# Editing a minibinder against a tail assembly protein

The starting design was a helical minibinder of 91 residues, which had no well-defined position on its target, a tail assembly protein (possibly a single domain of it). All structures and binding effects described here came from prediction, not from laboratory measurement.

Target sequence: MELTVAKRSIEIKFDFKTMFKINNRLGTVNKETGERNADGVGTLFYKILERDDTAIVDLVKLSVGSGKKALSEDEVLDSIAELVEEEGSTEALFKEVENDMVESGFFKEKISKYIESMEKSVKYLEAREDADEAQIQIVKDMIGKMKDAIS

Starting design: MTTEERIEEIIENVGDPEVREAMAKTFEDLIEFAREGDTEIFNNLLMFYIQAVKKLIKKKLDEDDQEKAFEILEEFRDALEELAAEEEEEQ

Each trial edited the current lead, initially the starting design, and was compared with it.

## Methionine 47 to leucine and lysine 54 to glycine

With methionine 47 to leucine and lysine 54 to glycine, both in the binder's third helix, predicted binding ended up worse. Neither design settled on the target, so contacts offered no explanation. Glycine may have destabilized the helix.

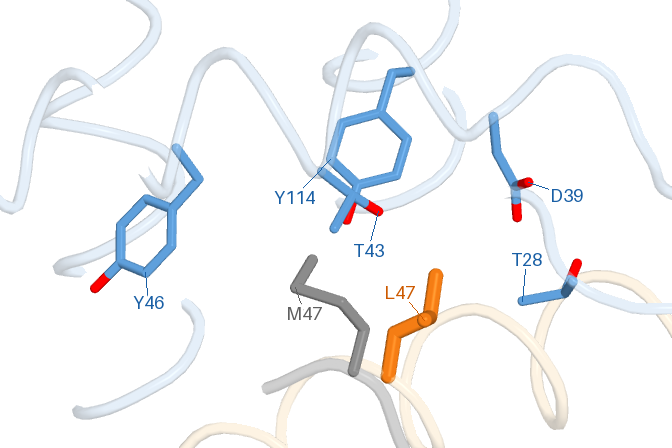
Methionine 47 to leucine near target Thr43, Tyr46 and Tyr114, with the old side chain gray, the new one orange and target residues blue. Dashes in these pictures mark polar contacts in a single prediction; the text goes by what most predictions agree on, which may be fewer bonds.

## Methionine 47 to phenylalanine and alanine 85 to phenylalanine

When methionine 47 to phenylalanine and alanine 85 to phenylalanine were applied, predicted binding rose sharply. The binder now took a definite position, with its Phe47 against target Thr43, Tyr46 and Lys47, and its Phe85, in the fourth helix, against target Lys31. Aromatic rings can cover both other rings and the hydrocarbon stems of lysines, which may have anchored the complex. The pair shared the credit, and this design became the current lead.

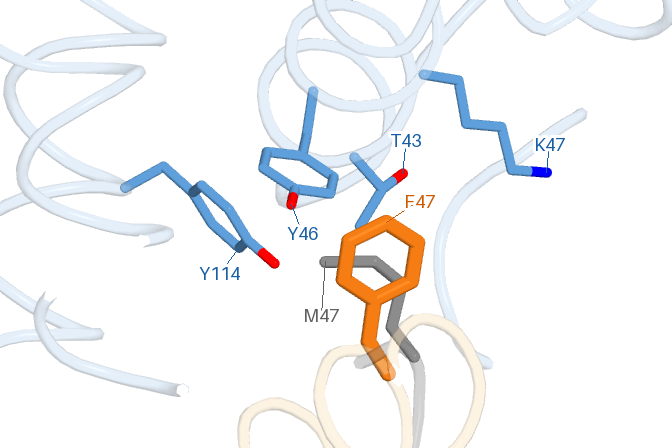
Methionine 47 to phenylalanine beside target Thr43, Tyr46 and Lys47.

## Phenylalanine 48 to leucine and glutamine 51 to methionine

Introducing phenylalanine 48 to leucine and glutamine 51 to methionine improved modelled binding. At binder position 48, leucine kept the contacts with target Met118 and Met142 but gave up Tyr46 and Val139. At position 51, methionine reached target Lys47 and Glu50 as well as Tyr46, which glutamine had already touched. Together they may have fitted this largely nonpolar surface better, despite a lost salt bridge between binder Lys55 and target Glu50. Both were carried forward.

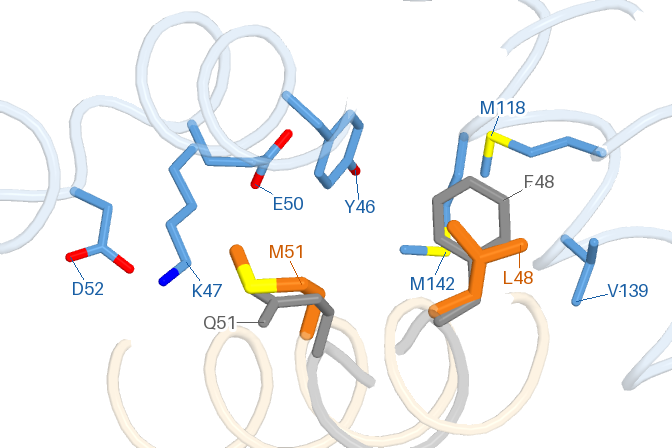
Phenylalanine 48 to leucine and glutamine 51 to methionine among target Tyr46, Lys47, Glu50, Met118 and Met142.

## Glutamate 36 to arginine and phenylalanine 47 to tyrosine

What followed glutamate 36 to arginine and phenylalanine 47 to tyrosine was a steep fall in predicted binding. The binder no longer had a reliable position. Its Glu36, in the second helix, had hydrogen-bonded to target Tyr124 and paired with Arg128, which an arginine would be expected to repel. The added hydroxyl at binder position 47 may also have fitted poorly.

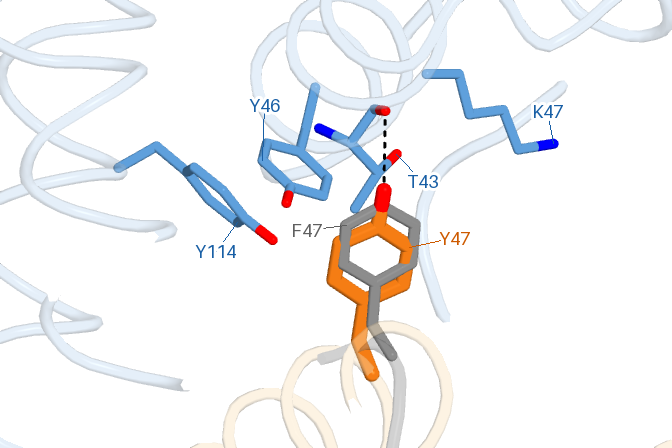
Phenylalanine 47 to tyrosine near target Thr43, Tyr46 and Lys47.

## Glutamate 40 to aspartate

The outcome of glutamate 40 to aspartate was no real change in computed binding. The shorter side chain lost the hydrogen bond to target Ser117, and binder Glu88 left target Lys31, suggesting that neither interaction was essential. The current lead was retained.

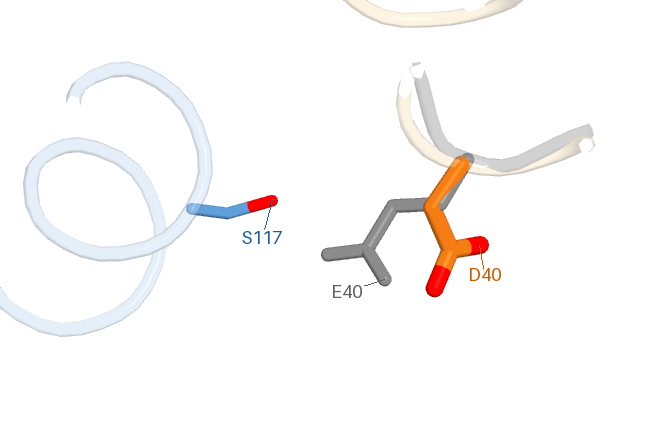
Glutamate 40 to aspartate near target Ser117.

## Asparagine 44 to serine

As for asparagine 44 to serine, the binder was predicted to bind far worse. Its Asn44, in the third helix, had hydrogen-bonded to target Ser117 and Ser121, including the backbone of Ser117. Serine only grazed them. An amide both donates and accepts hydrogen bonds, and serine probably lacked the reach to maintain that network.

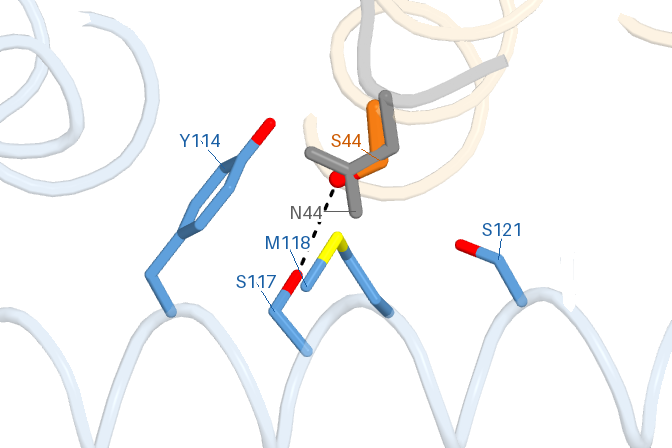
Asparagine 44 to serine beside target Ser117 and Ser121.

## Phenylalanine 47 to histidine and tyrosine 49 to methionine

Applying phenylalanine 47 to histidine and tyrosine 49 to methionine sent predicted binding far down. The binder shifted. Its His47 left the patch around target Tyr46 and merely brushed Thr28 and Asp39, while binder position 49 exchanged target Gln135 for Leu125. Binder Glu36 also lost target Tyr124. A smaller, more polar ring may have been a poor anchor, though the methionine could have contributed.

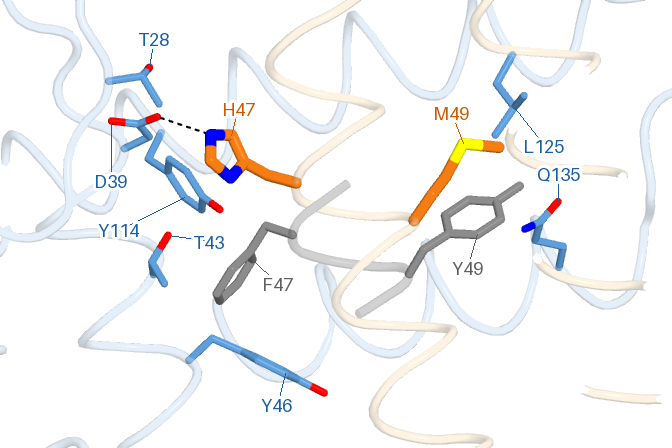
Phenylalanine 47 to histidine and tyrosine 49 to methionine, with target Thr28, Asp39, Tyr46, Leu125 and Gln135.

## Phenylalanine 33 to valine and glutamate 88 to methionine

With phenylalanine 33 to valine and glutamate 88 to methionine introduced, modelled binding stayed about the same. Binder Val33 kept target Tyr124 but no longer reached Leu125 or Arg128. Binder Met88 lay against target Glu32, whereas glutamate had formed a salt bridge with Lys31. Either the lost contacts mattered little or small gains elsewhere offset them. Neither edit was kept.

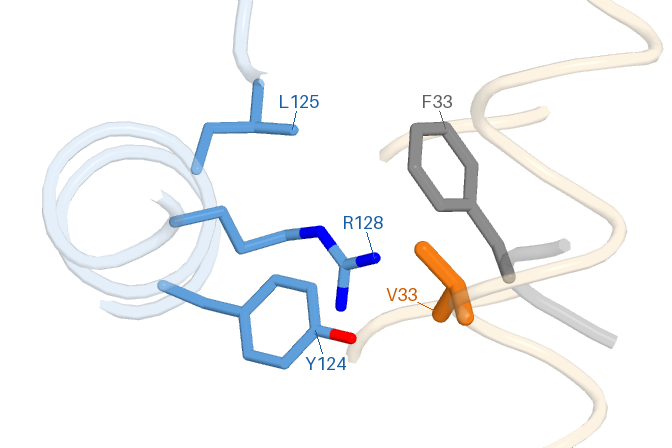
Phenylalanine 33 to valine near target Tyr124, Leu125 and Arg128.

## Leucine 45 to phenylalanine

What leucine 45 to phenylalanine did to predicted binding was lower it. Binder Leu45 had nestled against target Ser121, Tyr124 and Leu125. The ring lost contact with Tyr124, as did binder Glu36. New contacts formed elsewhere, but the bulkier side chain appeared to disturb a close fit.

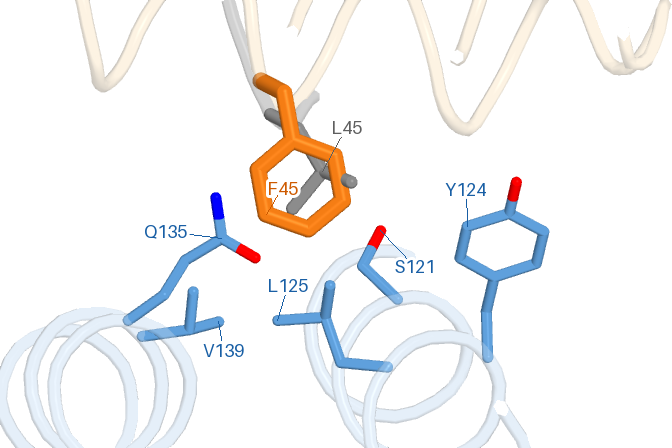
Leucine 45 to phenylalanine beside target Ser121, Tyr124 and Leu125.

## Glutamate 32 to alanine

The computed outcome of glutamate 32 to alanine was essentially unchanged binding. Both side chains at this second-helix position only skimmed target Arg128, so there was apparently little to lose. The edit was not adopted.

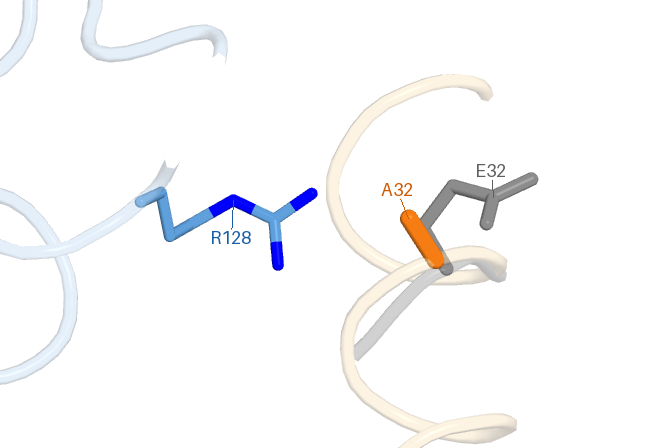
Glutamate 32 to alanine near target Arg128.

## Threonine 39 to aspartate

As for threonine 39 to aspartate, the binder ended up with better predicted binding. The threonine, early in the third helix, had made no lasting target contact. Aspartate rested against Asn30 in a target loop and hydrogen-bonded to the backbone of Lys31. A carboxylate is a good acceptor for an exposed backbone NH, which plausibly explained the gain even though binder Glu88 lost its salt bridge to target Lys31. This design became the current lead.

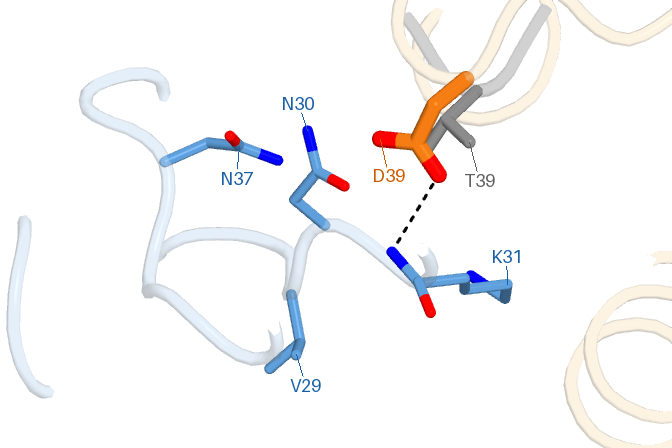
Threonine 39 to aspartate beside target Asn30 and Lys31.

## Leucine 48 to histidine and alanine 84 to threonine

When leucine 48 to histidine and alanine 84 to threonine were applied, expected binding went down. Binder His48 hydrogen-bonded to target Tyr46 and touched Ile138 and Val139, but abandoned Met118 and Met142. Binder position 84 lost only a faint contact with target Lys31. The likelier cause was a polar ring in a hydrophobic patch, though it was not tested alone.

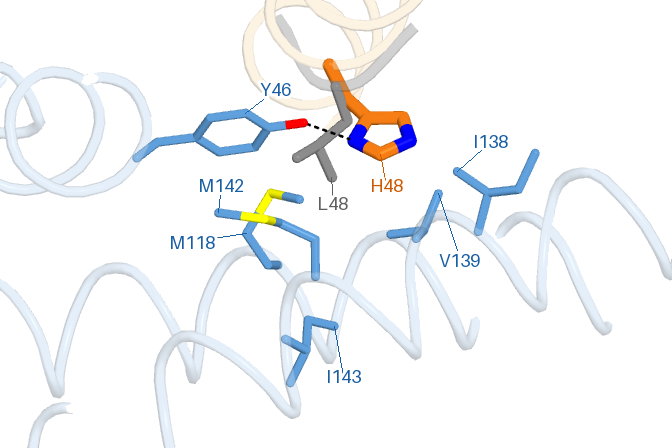
Leucine 48 to histidine among target Tyr46, Met118, Ile138, Val139 and Met142.

## Glutamate 32 to asparagine and glutamate 40 to serine

Once glutamate 32 to asparagine and glutamate 40 to serine were introduced, modelled binding weakened. In the current lead, binder Glu32 formed a salt bridge with target Arg128, albeit near the like-charged Asp130; asparagine engaged neither. Hydrogen bonds from binder position 40 to target Ser117 and from binder Asn43 to target Thr28 also disappeared. Positions 32 and 40 had each tolerated an earlier edit, so the losses may have been cumulative.

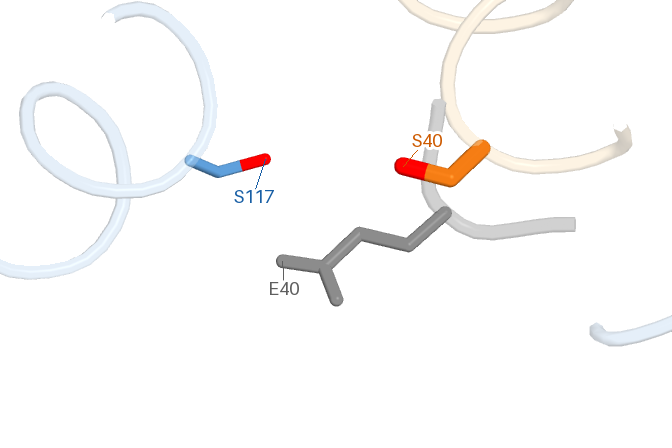
Glutamate 40 to serine near target Ser117.

## Phenylalanine 27 to glycine

What happened with phenylalanine 27 to glycine was that predicted binding stayed put. Neither residue, in the binder's second helix, made a persistent target contact. The result said little about folding stability, and the edit was set aside.

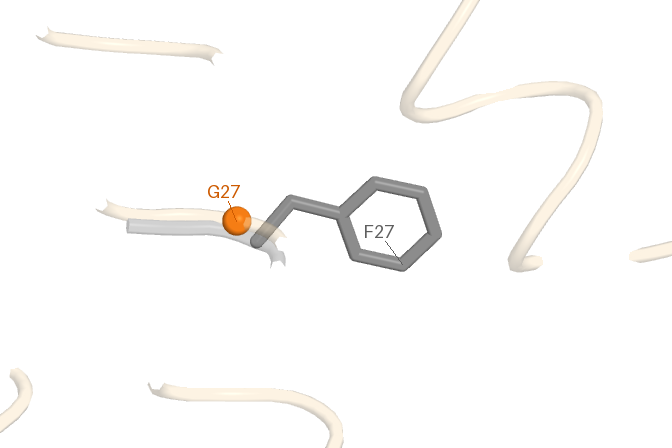
Phenylalanine 27 to glycine, with no target residue close enough to be drawn.

## Phenylalanine 33 to isoleucine and isoleucine 41 to valine

The outcome of phenylalanine 33 to isoleucine and isoleucine 41 to valine was no appreciable change in predicted binding. Binder Ile33 kept only target Tyr124, as valine had, while binder Val41 retained Tyr124 and added Ser121. Smaller hydrophobic groups seemed sufficient here, but the current lead stood.

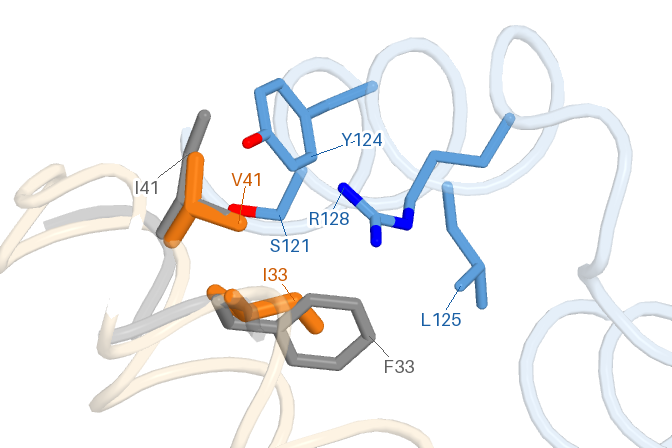
Phenylalanine 33 to isoleucine and isoleucine 41 to valine, with target Ser121, Tyr124, Leu125 and Arg128.

## Glutamate 32 to glycine and phenylalanine 85 to tyrosine

As for glutamate 32 to glycine and phenylalanine 85 to tyrosine, the binder was predicted to bind about as well as before. Binder Tyr85 lay against target Lys31 just as phenylalanine had. Glycine removed the salt bridge to target Arg128, suggesting that it contributed little. Neither edit was carried forward.

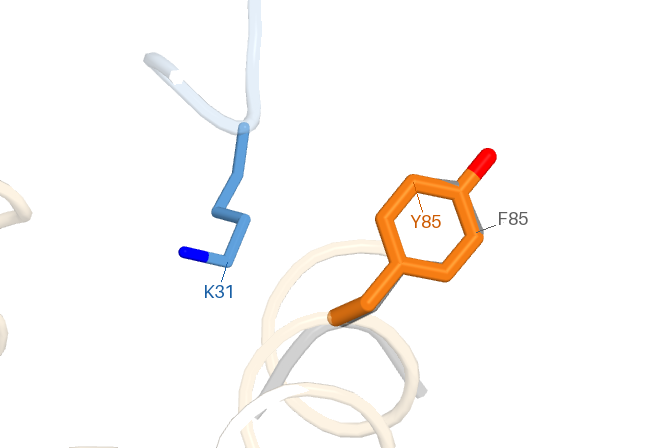
Phenylalanine 85 to tyrosine beside target Lys31.

## Glutamate 36 to aspartate and asparagine 44 to leucine

With glutamate 36 to aspartate and asparagine 44 to leucine applied, computed binding dropped steeply. Binder Asp36 kept its charge but no longer engaged target Tyr124 or Arg128. Binder Leu44, similar to asparagine in size but nonpolar, touched target Met118 instead of bonding to the serines. Reach may have mattered at the first position and polarity at the second.

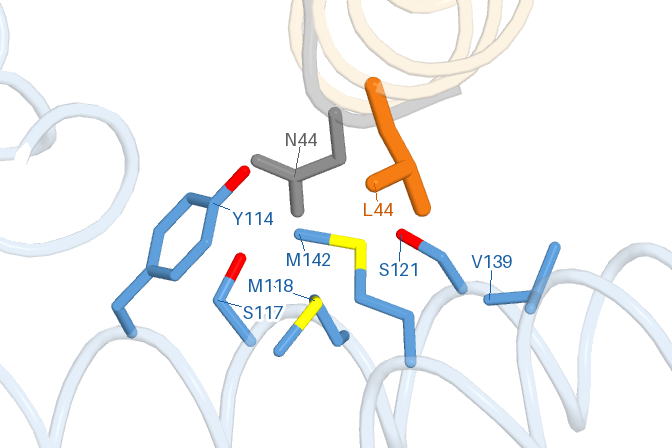
Asparagine 44 to leucine near target Ser117, Met118 and Ser121.

## Glutamate 36 to methionine and asparagine 44 to glycine

Introducing glutamate 36 to methionine and asparagine 44 to glycine greatly weakened predicted binding. The uncharged binder Met36 lost target Tyr124 and Arg128, and binder Gly44 could not replace the hydrogen bonds to Ser117 and Ser121. A new salt bridge between binder Asp29 and target Arg128 did not make up the loss.

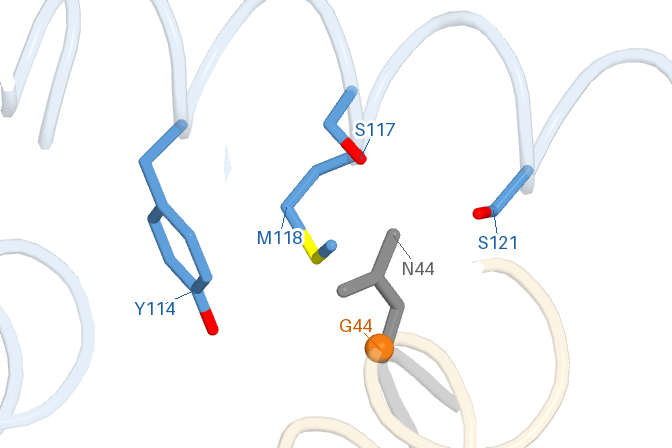
Asparagine 44 to glycine near target Ser117, Met118 and Ser121.

## The best design and what the target favored

The best design carried Asp39, Phe47, Leu48, Met51 and Phe85. It had a well-defined modelled interface and was predicted to bind far better than the starting design.

Final design: MTTEERIEEIIENVGDPEVREAMAKTFEDLIEFAREGDDEIFNNLLFLYIMAVKKLIKKKLDEDDQEKAFEILEEFRDALEELAFEEEEEQ

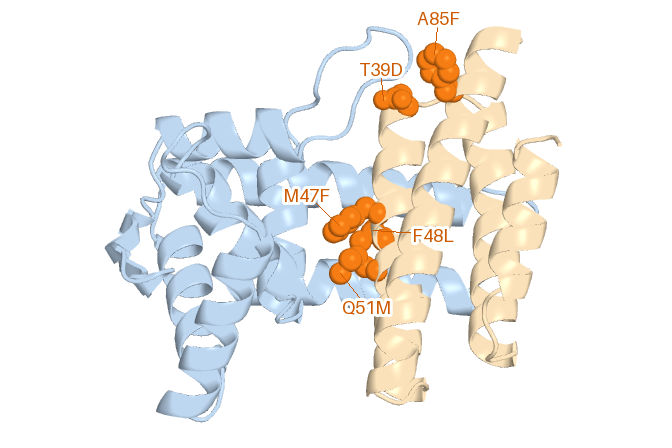
The final complex, with the target pale blue, the binder pale orange and side chains that differ from the start as orange spheres.

The predictions favored an interface built on the binder's third helix, combining hydrophobic packing with well-placed polar groups. The clearest single-edit evidence supported asparagine at 44 for target Ser117 and Ser121, leucine at 45 beside target Tyr124, and aspartate at 39 for the backbone of target Lys31. Paired edits supported phenylalanine at 47 and methionine at 51 around target Tyr46, leucine at 48 against target Met118 and Met142, and an aromatic ring at 85 on target Lys31. Glutamate at 36, facing target Tyr124 and Arg128, also appeared important, although it was never changed alone.

Binder positions 27, 32, 33, 40, 41 and 88 tolerated at least some substitutions. The predictions argued against replacing binder Asn44, enlarging Leu45 to phenylalanine, or altering 32 and 40 together and, less certainly, against more polar rings at 47 or 48 and any shortening or change of charge at 36.